A lone tryptophan marks the helical surface where this antibody Fv meets its target, a ribbon-helix-helix antitoxin from a Corynebacterium toxin-antitoxin system. All structures and effects described here are computed predictions, and real binding may differ.

Target: MPRKSVPLRIDPAVYNAIAAWANQEMRSVNAQIEVMLRENLRKAGRLPKDTGEIPKRGRPKNPKSQT

Starting design: VH: EVKLVESGGGLVKPGGSLKLSCTASGIIFRMSGMSWVRQIPEKRLEWVASIRYDGAINYPDSVKGRFTISRDNVRNILYLQMSSLRSEDTALYYCARGIIPDYWGQGTLVTVSS VL: DIVMTQAAFSNPVTLGTSASISCRSTKSLVDSKGKTNLYWYLQKPGQSPQLLIYQASNLQSGVPDRFSSSGSGTDFTLRISRVEAEDVGVYYCAQLVEFPMTFGGGTKLEIK

Co-folded model of the target and the binder:
Amino acid sequence: MPRKSVPLRIDPAVYNAIAAWANQEMRSVNAQIEVMLRENLRKAGRLPKDTGEIPKRGRPKNPKSQT
Amino acid sequence: EVKLVESGGGLVKPGGSLKLSCTASGIIFRMSGMSWVRQIPEKRLEWVASIRYDGAINYPDSVKGRFTISRDNVRNILYLQMSSLRSEDTALYYCARGIIPDYWGQGTLVTVSS
Amino acid sequence: DIVMTQAAFSNPVTLGTSASISCRSTKSLVDSKGKTNLYWYLQKPGQSPQLLIYQASNLQSGVPDRFSSSGSGTDFTLRISRVEAEDVGVYYCAQLVEFPMTFGGGTKLEIK
């Protein structure tokens, strides 16, 4: 399934804290935000059981098929 | 308040084994990468192991095959299992938050001596 | 492995003046996204290291703005304006552009 794009408008200080944390984890900011969202959904009992992996390797690659 | 407390250091003979523990509080442990870094007293810092939130692990060649990092996300404990210890492994071992350490514990001393 | 080199001592400084600490790497610390993966740590006497600066130019939360870092590629300088007594200790540079993470040998800052 393609990734959902959602533009965010957040307090710059919050963004900077997220970016600093992402750097220390060697994650992209996008990946960091998703890890944080999933953990909060899991704690709230709202994380679906069929969620995929957070992309760090990406989707399976097929040179003739762009998924 | 972030708190990292190392334990399990001590005196061990060459070839021996030792398991270090680090208890973490004040952080969301399961979302945090964690590292072990060692320091020969008043000298060099040497990164020893890291483990990501998803369990991916890295070691330098100097300890690869002899040391094993692991984590217990329920109890918020980071471990370092050390085996085949050598005199050059003598150091103060710090537990640290992050793959890039940003908060460090006080360290636990490991001495390898015959 | 990337070797990080620092002089073991800086010249002693007078309180309130500026200090500079140099660091050199054997390989560029710039990653494929253009970020410079240089880090500065301070270890005060009897304490654990603390992170001061991450990715070459960003101050860690709680670190005074009298600390700054400059340089590019393989040569870097940590600058401390208006040195205070609490700034004494050993300053380490470090890299994680590639594993293994490596640290410089540390530079001791002294007040004269």

Binder residues are labelled HC (heavy chain) or LC (light chain), and unlabelled residues belong to the target. Numbering is sequential along each chain and follows no antibody scheme. At the start, CDR-H1 lies against the tryptophan, W21, and nearby V35, M36 and E39, while CDR-H3 runs along Q24 to M26.

## Round 1: HC Y53R

HC Y53, in CDR-H2, rests against R27 and V35. Substituting arginine is predicted to leave binding about unchanged, so the starting design stays. The arginine covers the same residues, which may offset the cost of placing a positive charge beside R27.

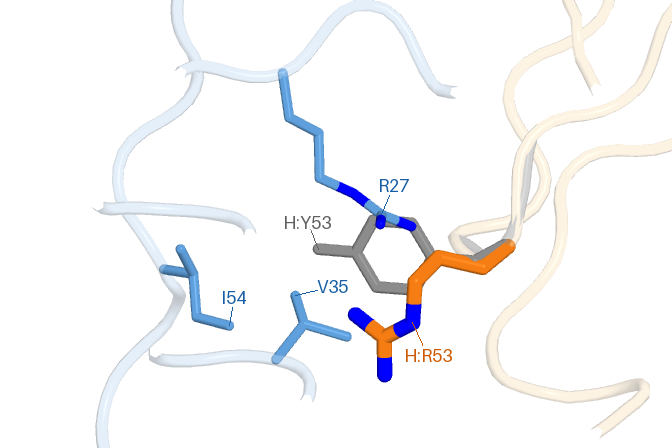
HC Y53R near target R27 and V35, with the old side chain gray, the new one orange and target residues blue. Only one of the repeated predictions is pictured each time, with dashes for its possible hydrogen bonds; the text follows the consensus of the predictions, so the two can differ.

## Round 2: HC I28V/G33S

In CDR-H1, HC I28 grazes E39 and K43, and the backbone of HC G33 hydrogen-bonds to E25. Predicted binding hardly moves, and neither substitution is kept. The valine meets E39 and the serine adds a hydrogen bond to E25, but HC R52 loses its bond to the M26 backbone. Gains and losses may cancel.

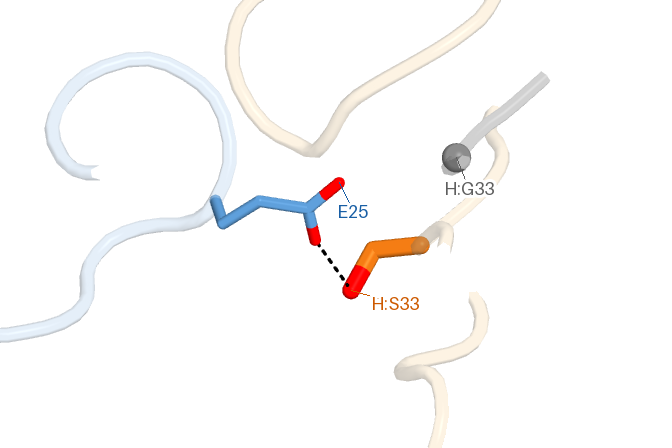
HC G33S beside target E25.

## Round 3: HC G98N/I99F

In CDR-H3, HC G98 scarcely reaches Q24 and E25, while HC I99 pairs its backbone with that of Q24 and leans on E25 and M26. The substitutions are predicted to be roughly neutral and are dropped. Asparagine hydrogen-bonds to Q24 and takes over the E25 contact, and phenylalanine retains M26 and the backbone pairing. With HC R52 again losing its bond, the contacts seem merely redistributed.

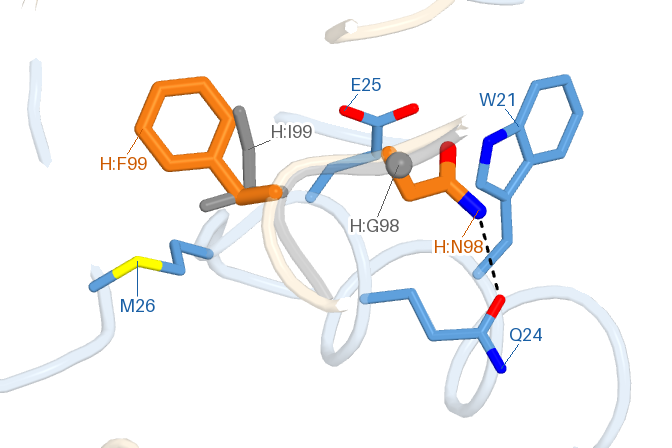
HC G98N/I99F with target Q24, E25 and M26.

## Round 4: HC Y53H/LC Y39T

HC Y53 sits on R27 and V35, and LC Y39, in CDR-L1, hydrogen-bonds to N23. Together the substitutions are predicted to boost binding, giving the best design so far. Histidine keeps the packing and adds a hydrogen bond to R27, threonine makes no lasting contact, and HC I100 now reaches M26. A neutral histidine can accept a hydrogen bond from arginine, which may help, though neither substitution is tested alone.

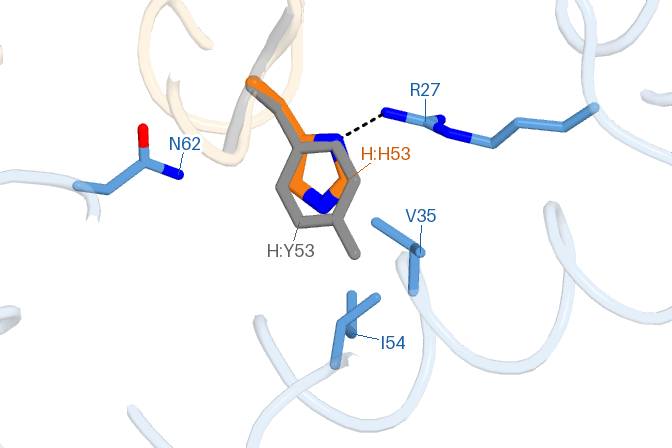
HC Y53H near target R27 and V35.

## Round 5: HC I99A/LC Q55M

The HC I99 side chain covers E25 and M26, and LC Q55, in CDR-L2, hydrogen-bonds to N23. This pair is predicted to diminish binding and is discarded. Alanine keeps only the backbone bond to Q24, methionine touches N23 without a hydrogen bond, and the binder shifts on the target. Either the lost packing or the lost polar contact could be responsible.

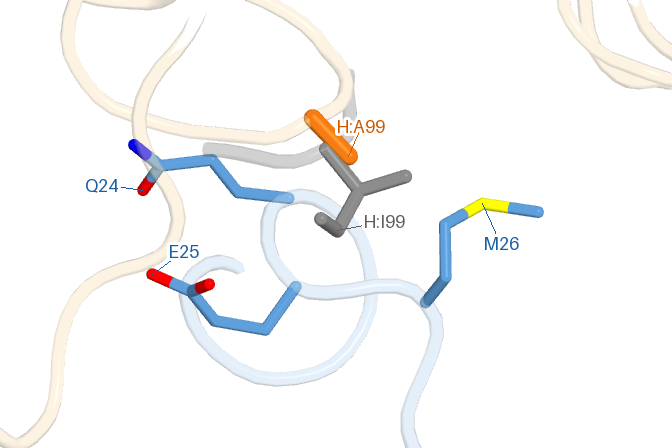
HC I99A with target Q24, E25 and M26.

## Round 6: HC R30Q/R52I

HC R30, in CDR-H1, forms a salt bridge with E39 close to the positive R42. HC R52, in CDR-H2, now bonds to the E25 backbone and lies near R59. Predicted binding diminishes, so both arginines stay. Glutamine hydrogen-bonds to E39, and isoleucine rests on R59. Polar contacts are lost but like-charge pairings are relieved, so the contacts do not settle the cause.

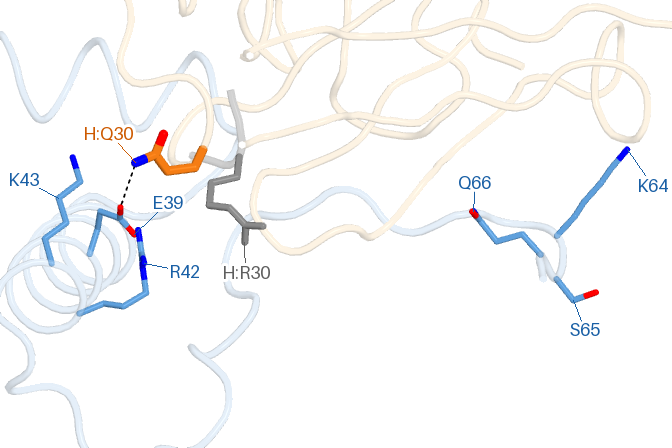
HC R30Q near target E39, R42 and K43.

## Round 7: HC R30N/HC S32N/LC F99W

HC R30 pairs with E39, HC S32 brushes E25, and LC F99, in CDR-L3, only skims M26. The trio is predicted to boost binding and is carried forward.

HC N30 hydrogen-bonds to E39 and HC N32 to W21. LC W99 lies on P60 and pairs backbones with K61, as aromatic rings often favor the face of a proline. LC V97 also bonds to the K61 backbone, and salt bridges join HC D54 to R59 and HC D61 to K64. This wider hold on the target's basic tail plausibly explains the gain, though no single substitution can be credited.

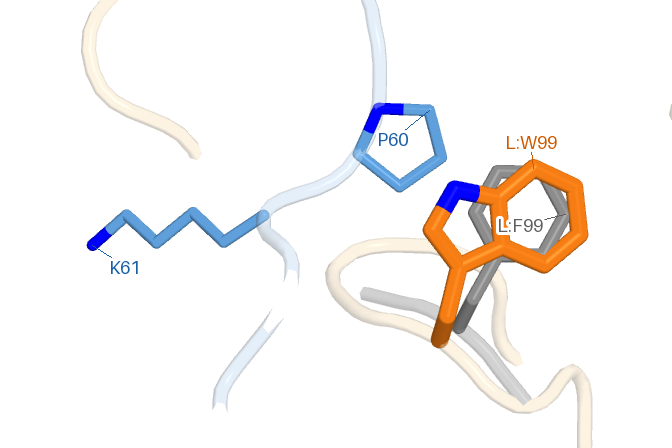
LC F99W with target P60 and K61.

## Round 8: HC M31I

HC M31 nestles among W21, M36 and E39. On its own, isoleucine is predicted to boost binding, and it joins the best design so far. It keeps those contacts and recovers the V35 contact and backbone bond to R27 seen at the start, while HC I28 settles on E39. A stiffer, branched side chain probably fits this largely hydrophobic patch better than flexible methionine.

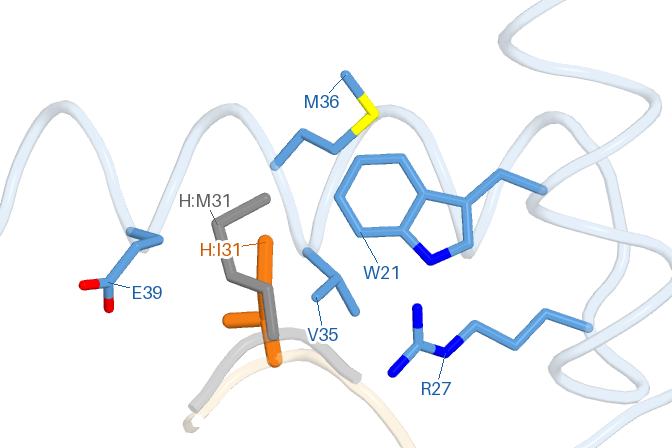
HC M31I among target W21, R27, V35, M36 and E39.

## Round 9: HC I31T/N58G/I100L

HC I31 fills the W21 patch, HC N58 in CDR-H2 has no stable target contact, and HC I100 in CDR-H3 touches Q24 and M26. The substitutions are predicted to diminish binding sharply and are rejected. Threonine loses W21 and M36, leucine loses M26, and glycine stays off the target. The binder shifts, and HC R52 lets go of E25 and R59. Lost hydrophobic packing is a likely contributor.

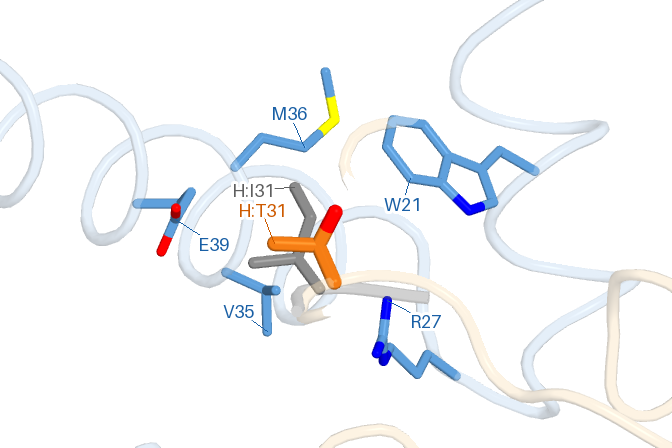
HC I31T among target W21, V35, M36 and E39.

## Round 10: HC N32F/R52Y

HC N32 hydrogen-bonds to W21, and HC R52 bonds to the E25 backbone while lying against R59. A boost in binding is predicted, and both substitutions are kept. Phenylalanine rests on W21 and tyrosine on R59. Along the tail, LC D1 gains a salt bridge to K64 and LC W99 a bond to the P60 backbone, while LC V97 and LC E98 release K61. Tyrosine may suit R59 by offering a flat face without repulsion, but its effect is not isolated.

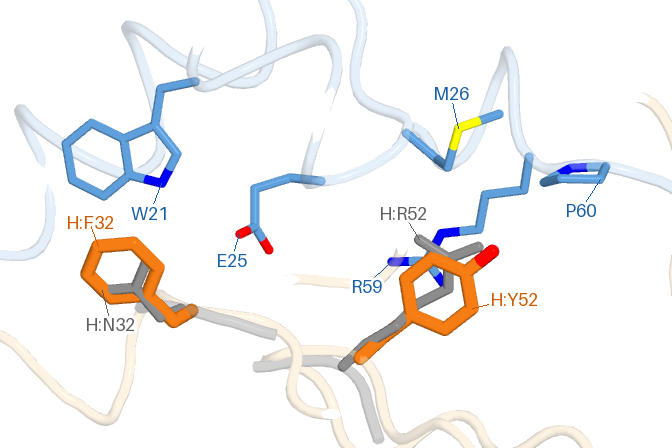
HC N32F/R52Y with target W21, E25 and R59.

## Round 11: HC N30F/LC Y54A

HC N30 hydrogen-bonds to E39, and the framework residue LC Y54 covers A20 and N23. Binding is predicted to diminish, so the best design so far stands. Phenylalanine touches E39 but cannot hydrogen-bond to it, and alanine hardly reaches N23 and Q24. Both losses may matter.

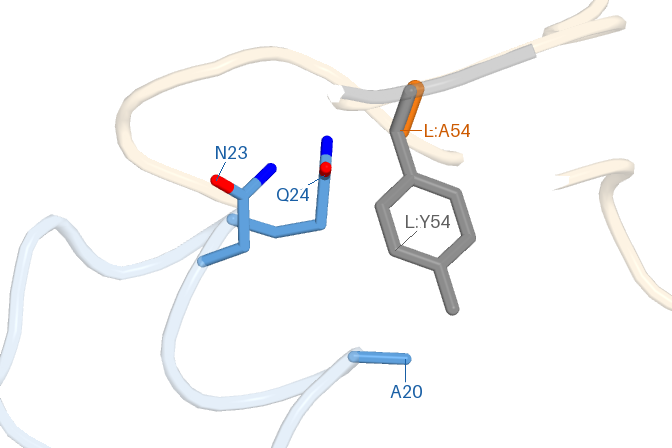
LC Y54A near target A20, N23 and Q24.

## Round 12: HC I31L/HC F32N/LC W99A

HC I31 spans W21, V35, M36 and E39, HC F32 touches W21, and LC W99 lies along P60 to N62. This combination is predicted to diminish binding and is set aside. Leucine misses V35 and M36, asparagine regains its bond to W21, and alanine gives up P60 while keeping the backbone bond to K61. The salt bridge from HC D61 to K64 also goes. Looser packing at both patch and tail is the probable cost.

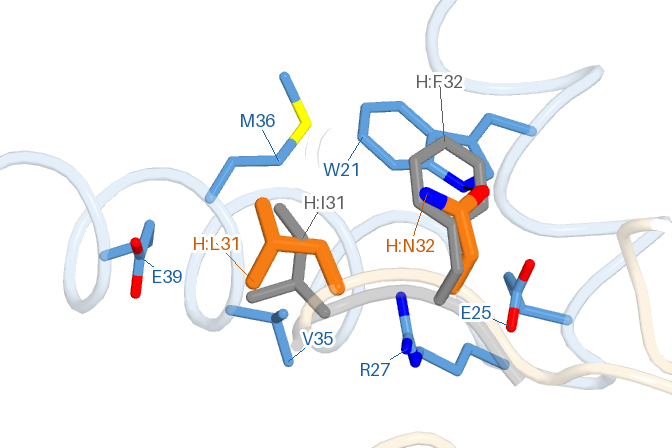
HC I31L/F32N with target W21, V35, M36 and E39.

## Round 13: HC N30W/LC Y54R/LC W99Q

HC N30 bonds to E39, LC Y54 covers A20 and N23, and LC W99 holds P60 to N62. Here predicted binding diminishes greatly, and nothing is kept. Yet HC W30 still bonds to E39 and adds V35, LC R54 touches A20 and Q24, and LC Q99 preserves the tail contacts. HC H53 loses its packing on R27 and LC Q55 its bond to N23, but the contacts do not fully explain so large a drop.

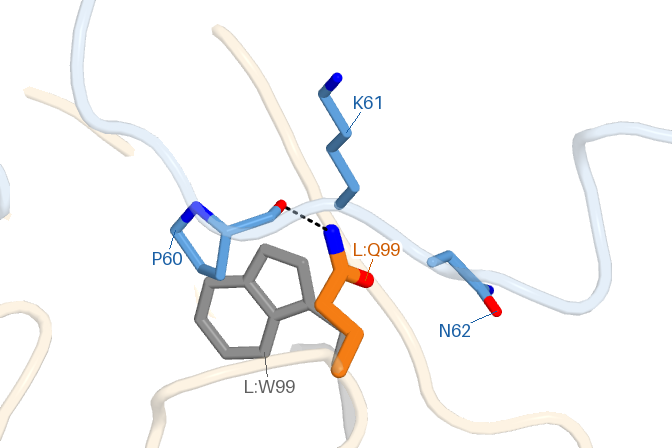
LC W99Q along target P60, K61 and N62.

## Round 14: HC G98L/LC W99Y

HC G98 lies just within reach of Q24 and E25, and the LC W99 side chain hydrogen-bonds to the P60 backbone. The pair is predicted to diminish binding and is not retained. Leucine presses on Q24 and E25, while HC I100 loses a bond to Q24 and HC D102 its contact there. Tyrosine still touches P60 but lacks the bond. Crowding in CDR-H3 or loss of the indole NH could account for this.

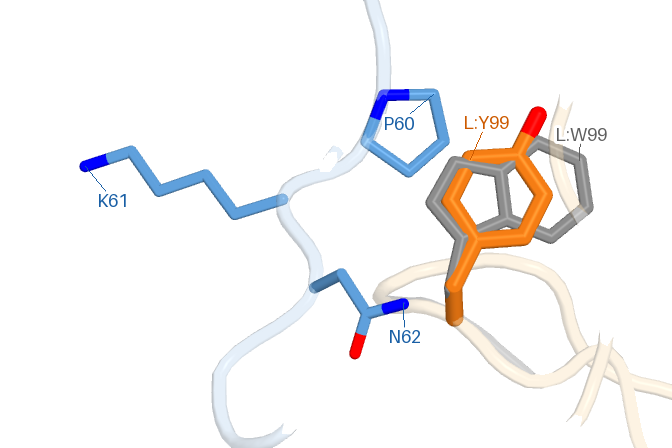
LC W99Y along target P60, K61 and N62.

## Round 15: HC G33H/I100Y/D102Y

HC G33 and HC I100 make backbone bonds to E25 and Q24 respectively, and HC D102 touches Q24. These substitutions are predicted to diminish binding severely and are dropped. No reliable placement of the binder emerges, so new contacts cannot be described. Three added rings may simply be too bulky where the backbones approach so closely.

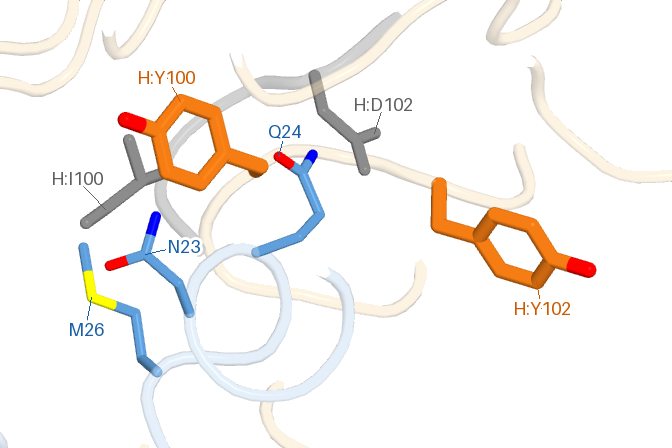
HC I100Y/D102Y with target N23, Q24 and M26.

## Round 16: HC F32T

HC F32 rests on W21. With threonine, predicted binding is essentially level, and phenylalanine stays. The smaller residue only grazes W21 and E25, and HC H53 and HC I100 loosen their holds on R27 and Q24. The ring therefore seems dispensable, which hints that HC R52Y matters more in round 10.

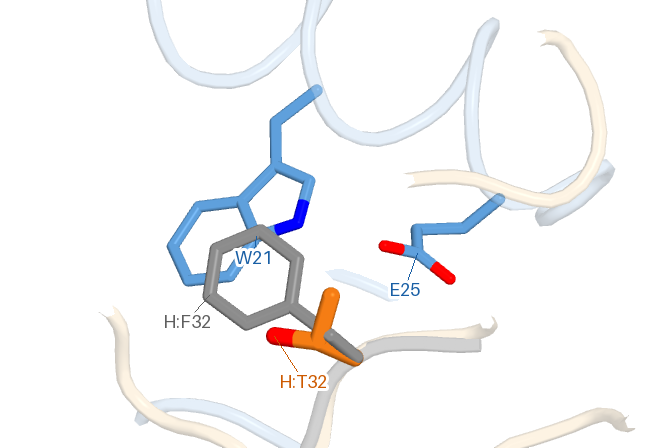
HC F32T near target W21 and E25.

## Round 17: LC L96R

LC L96, in CDR-L3, touches both M26 and P60. Arginine is predicted to diminish binding, so leucine remains. Both contacts survive, but K64 loses its salt bridges to HC D61 and LC D1, and LC E98 leaves P63. The added positive charge probably unsettles the basic tail.

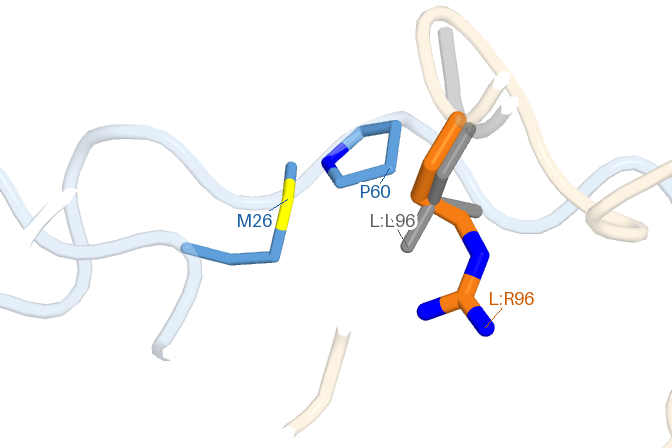
LC L96R with target M26 and P60.

## What the target wants

The best design overall comes from round 10 and is predicted to bind far better than the start. It carries HC R30N/M31I/S32N/R52Y/Y53H and LC Y39T/F99W.

Final design: VH: EVKLVESGGGLVKPGGSLKLSCTASGIIFNIFGMSWVRQIPEKRLEWVASIYHDGAINYPDSVKGRFTISRDNVRNILYLQMSSLRSEDTALYYCARGIIPDYWGQGTLVTVSS VL: DIVMTQAAFSNPVTLGTSASISCRSTKSLVDSKGKTNLTWYLQKPGQSPQLLIYQASNLQSGVPDRFSSSGSGTDFTLRISRVEAEDVGVYYCAQLVEWPMTFGGGTKLEIK

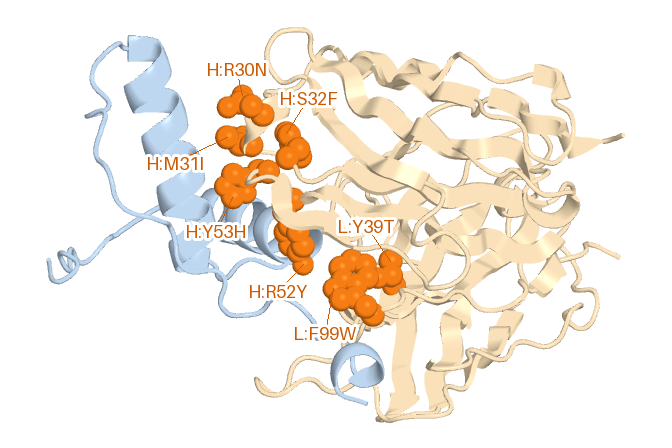
The final complex, with the target pale blue, the binder pale orange and side chains that differ from the start as orange spheres.

On the helical patch of W21, V35 and M36, the predictions favor a branched hydrophobic side chain, specifically isoleucine at HC 31, the only gain shown by a single substitution. Nearby, the favored design has a small hydrogen-bonding residue at HC 30 facing E39 and histidine at HC 53 facing R27. HC 32 is more tolerant.

Along Q24 to M26, the predictions favor preserving the backbone bonds of HC 33, HC 99 and HC 100, with hydrophobic side chains at HC 99, HC 100 and LC 96 around M26. Aromatic LC Y54 and polar LC Q55 cover neighboring N23.

For the basic tail, they favor aromatics at HC 52 and LC 99 against R59 and P60, backed by the acidic HC D54, HC D61 and LC D1. They disfavor positive charge at LC 96, trimming the side chains at HC 31, HC 99, LC 54 or LC 99, and crowding several large rings around Q24 and E25. Most of these preferences are inferred from substitutions made in combination.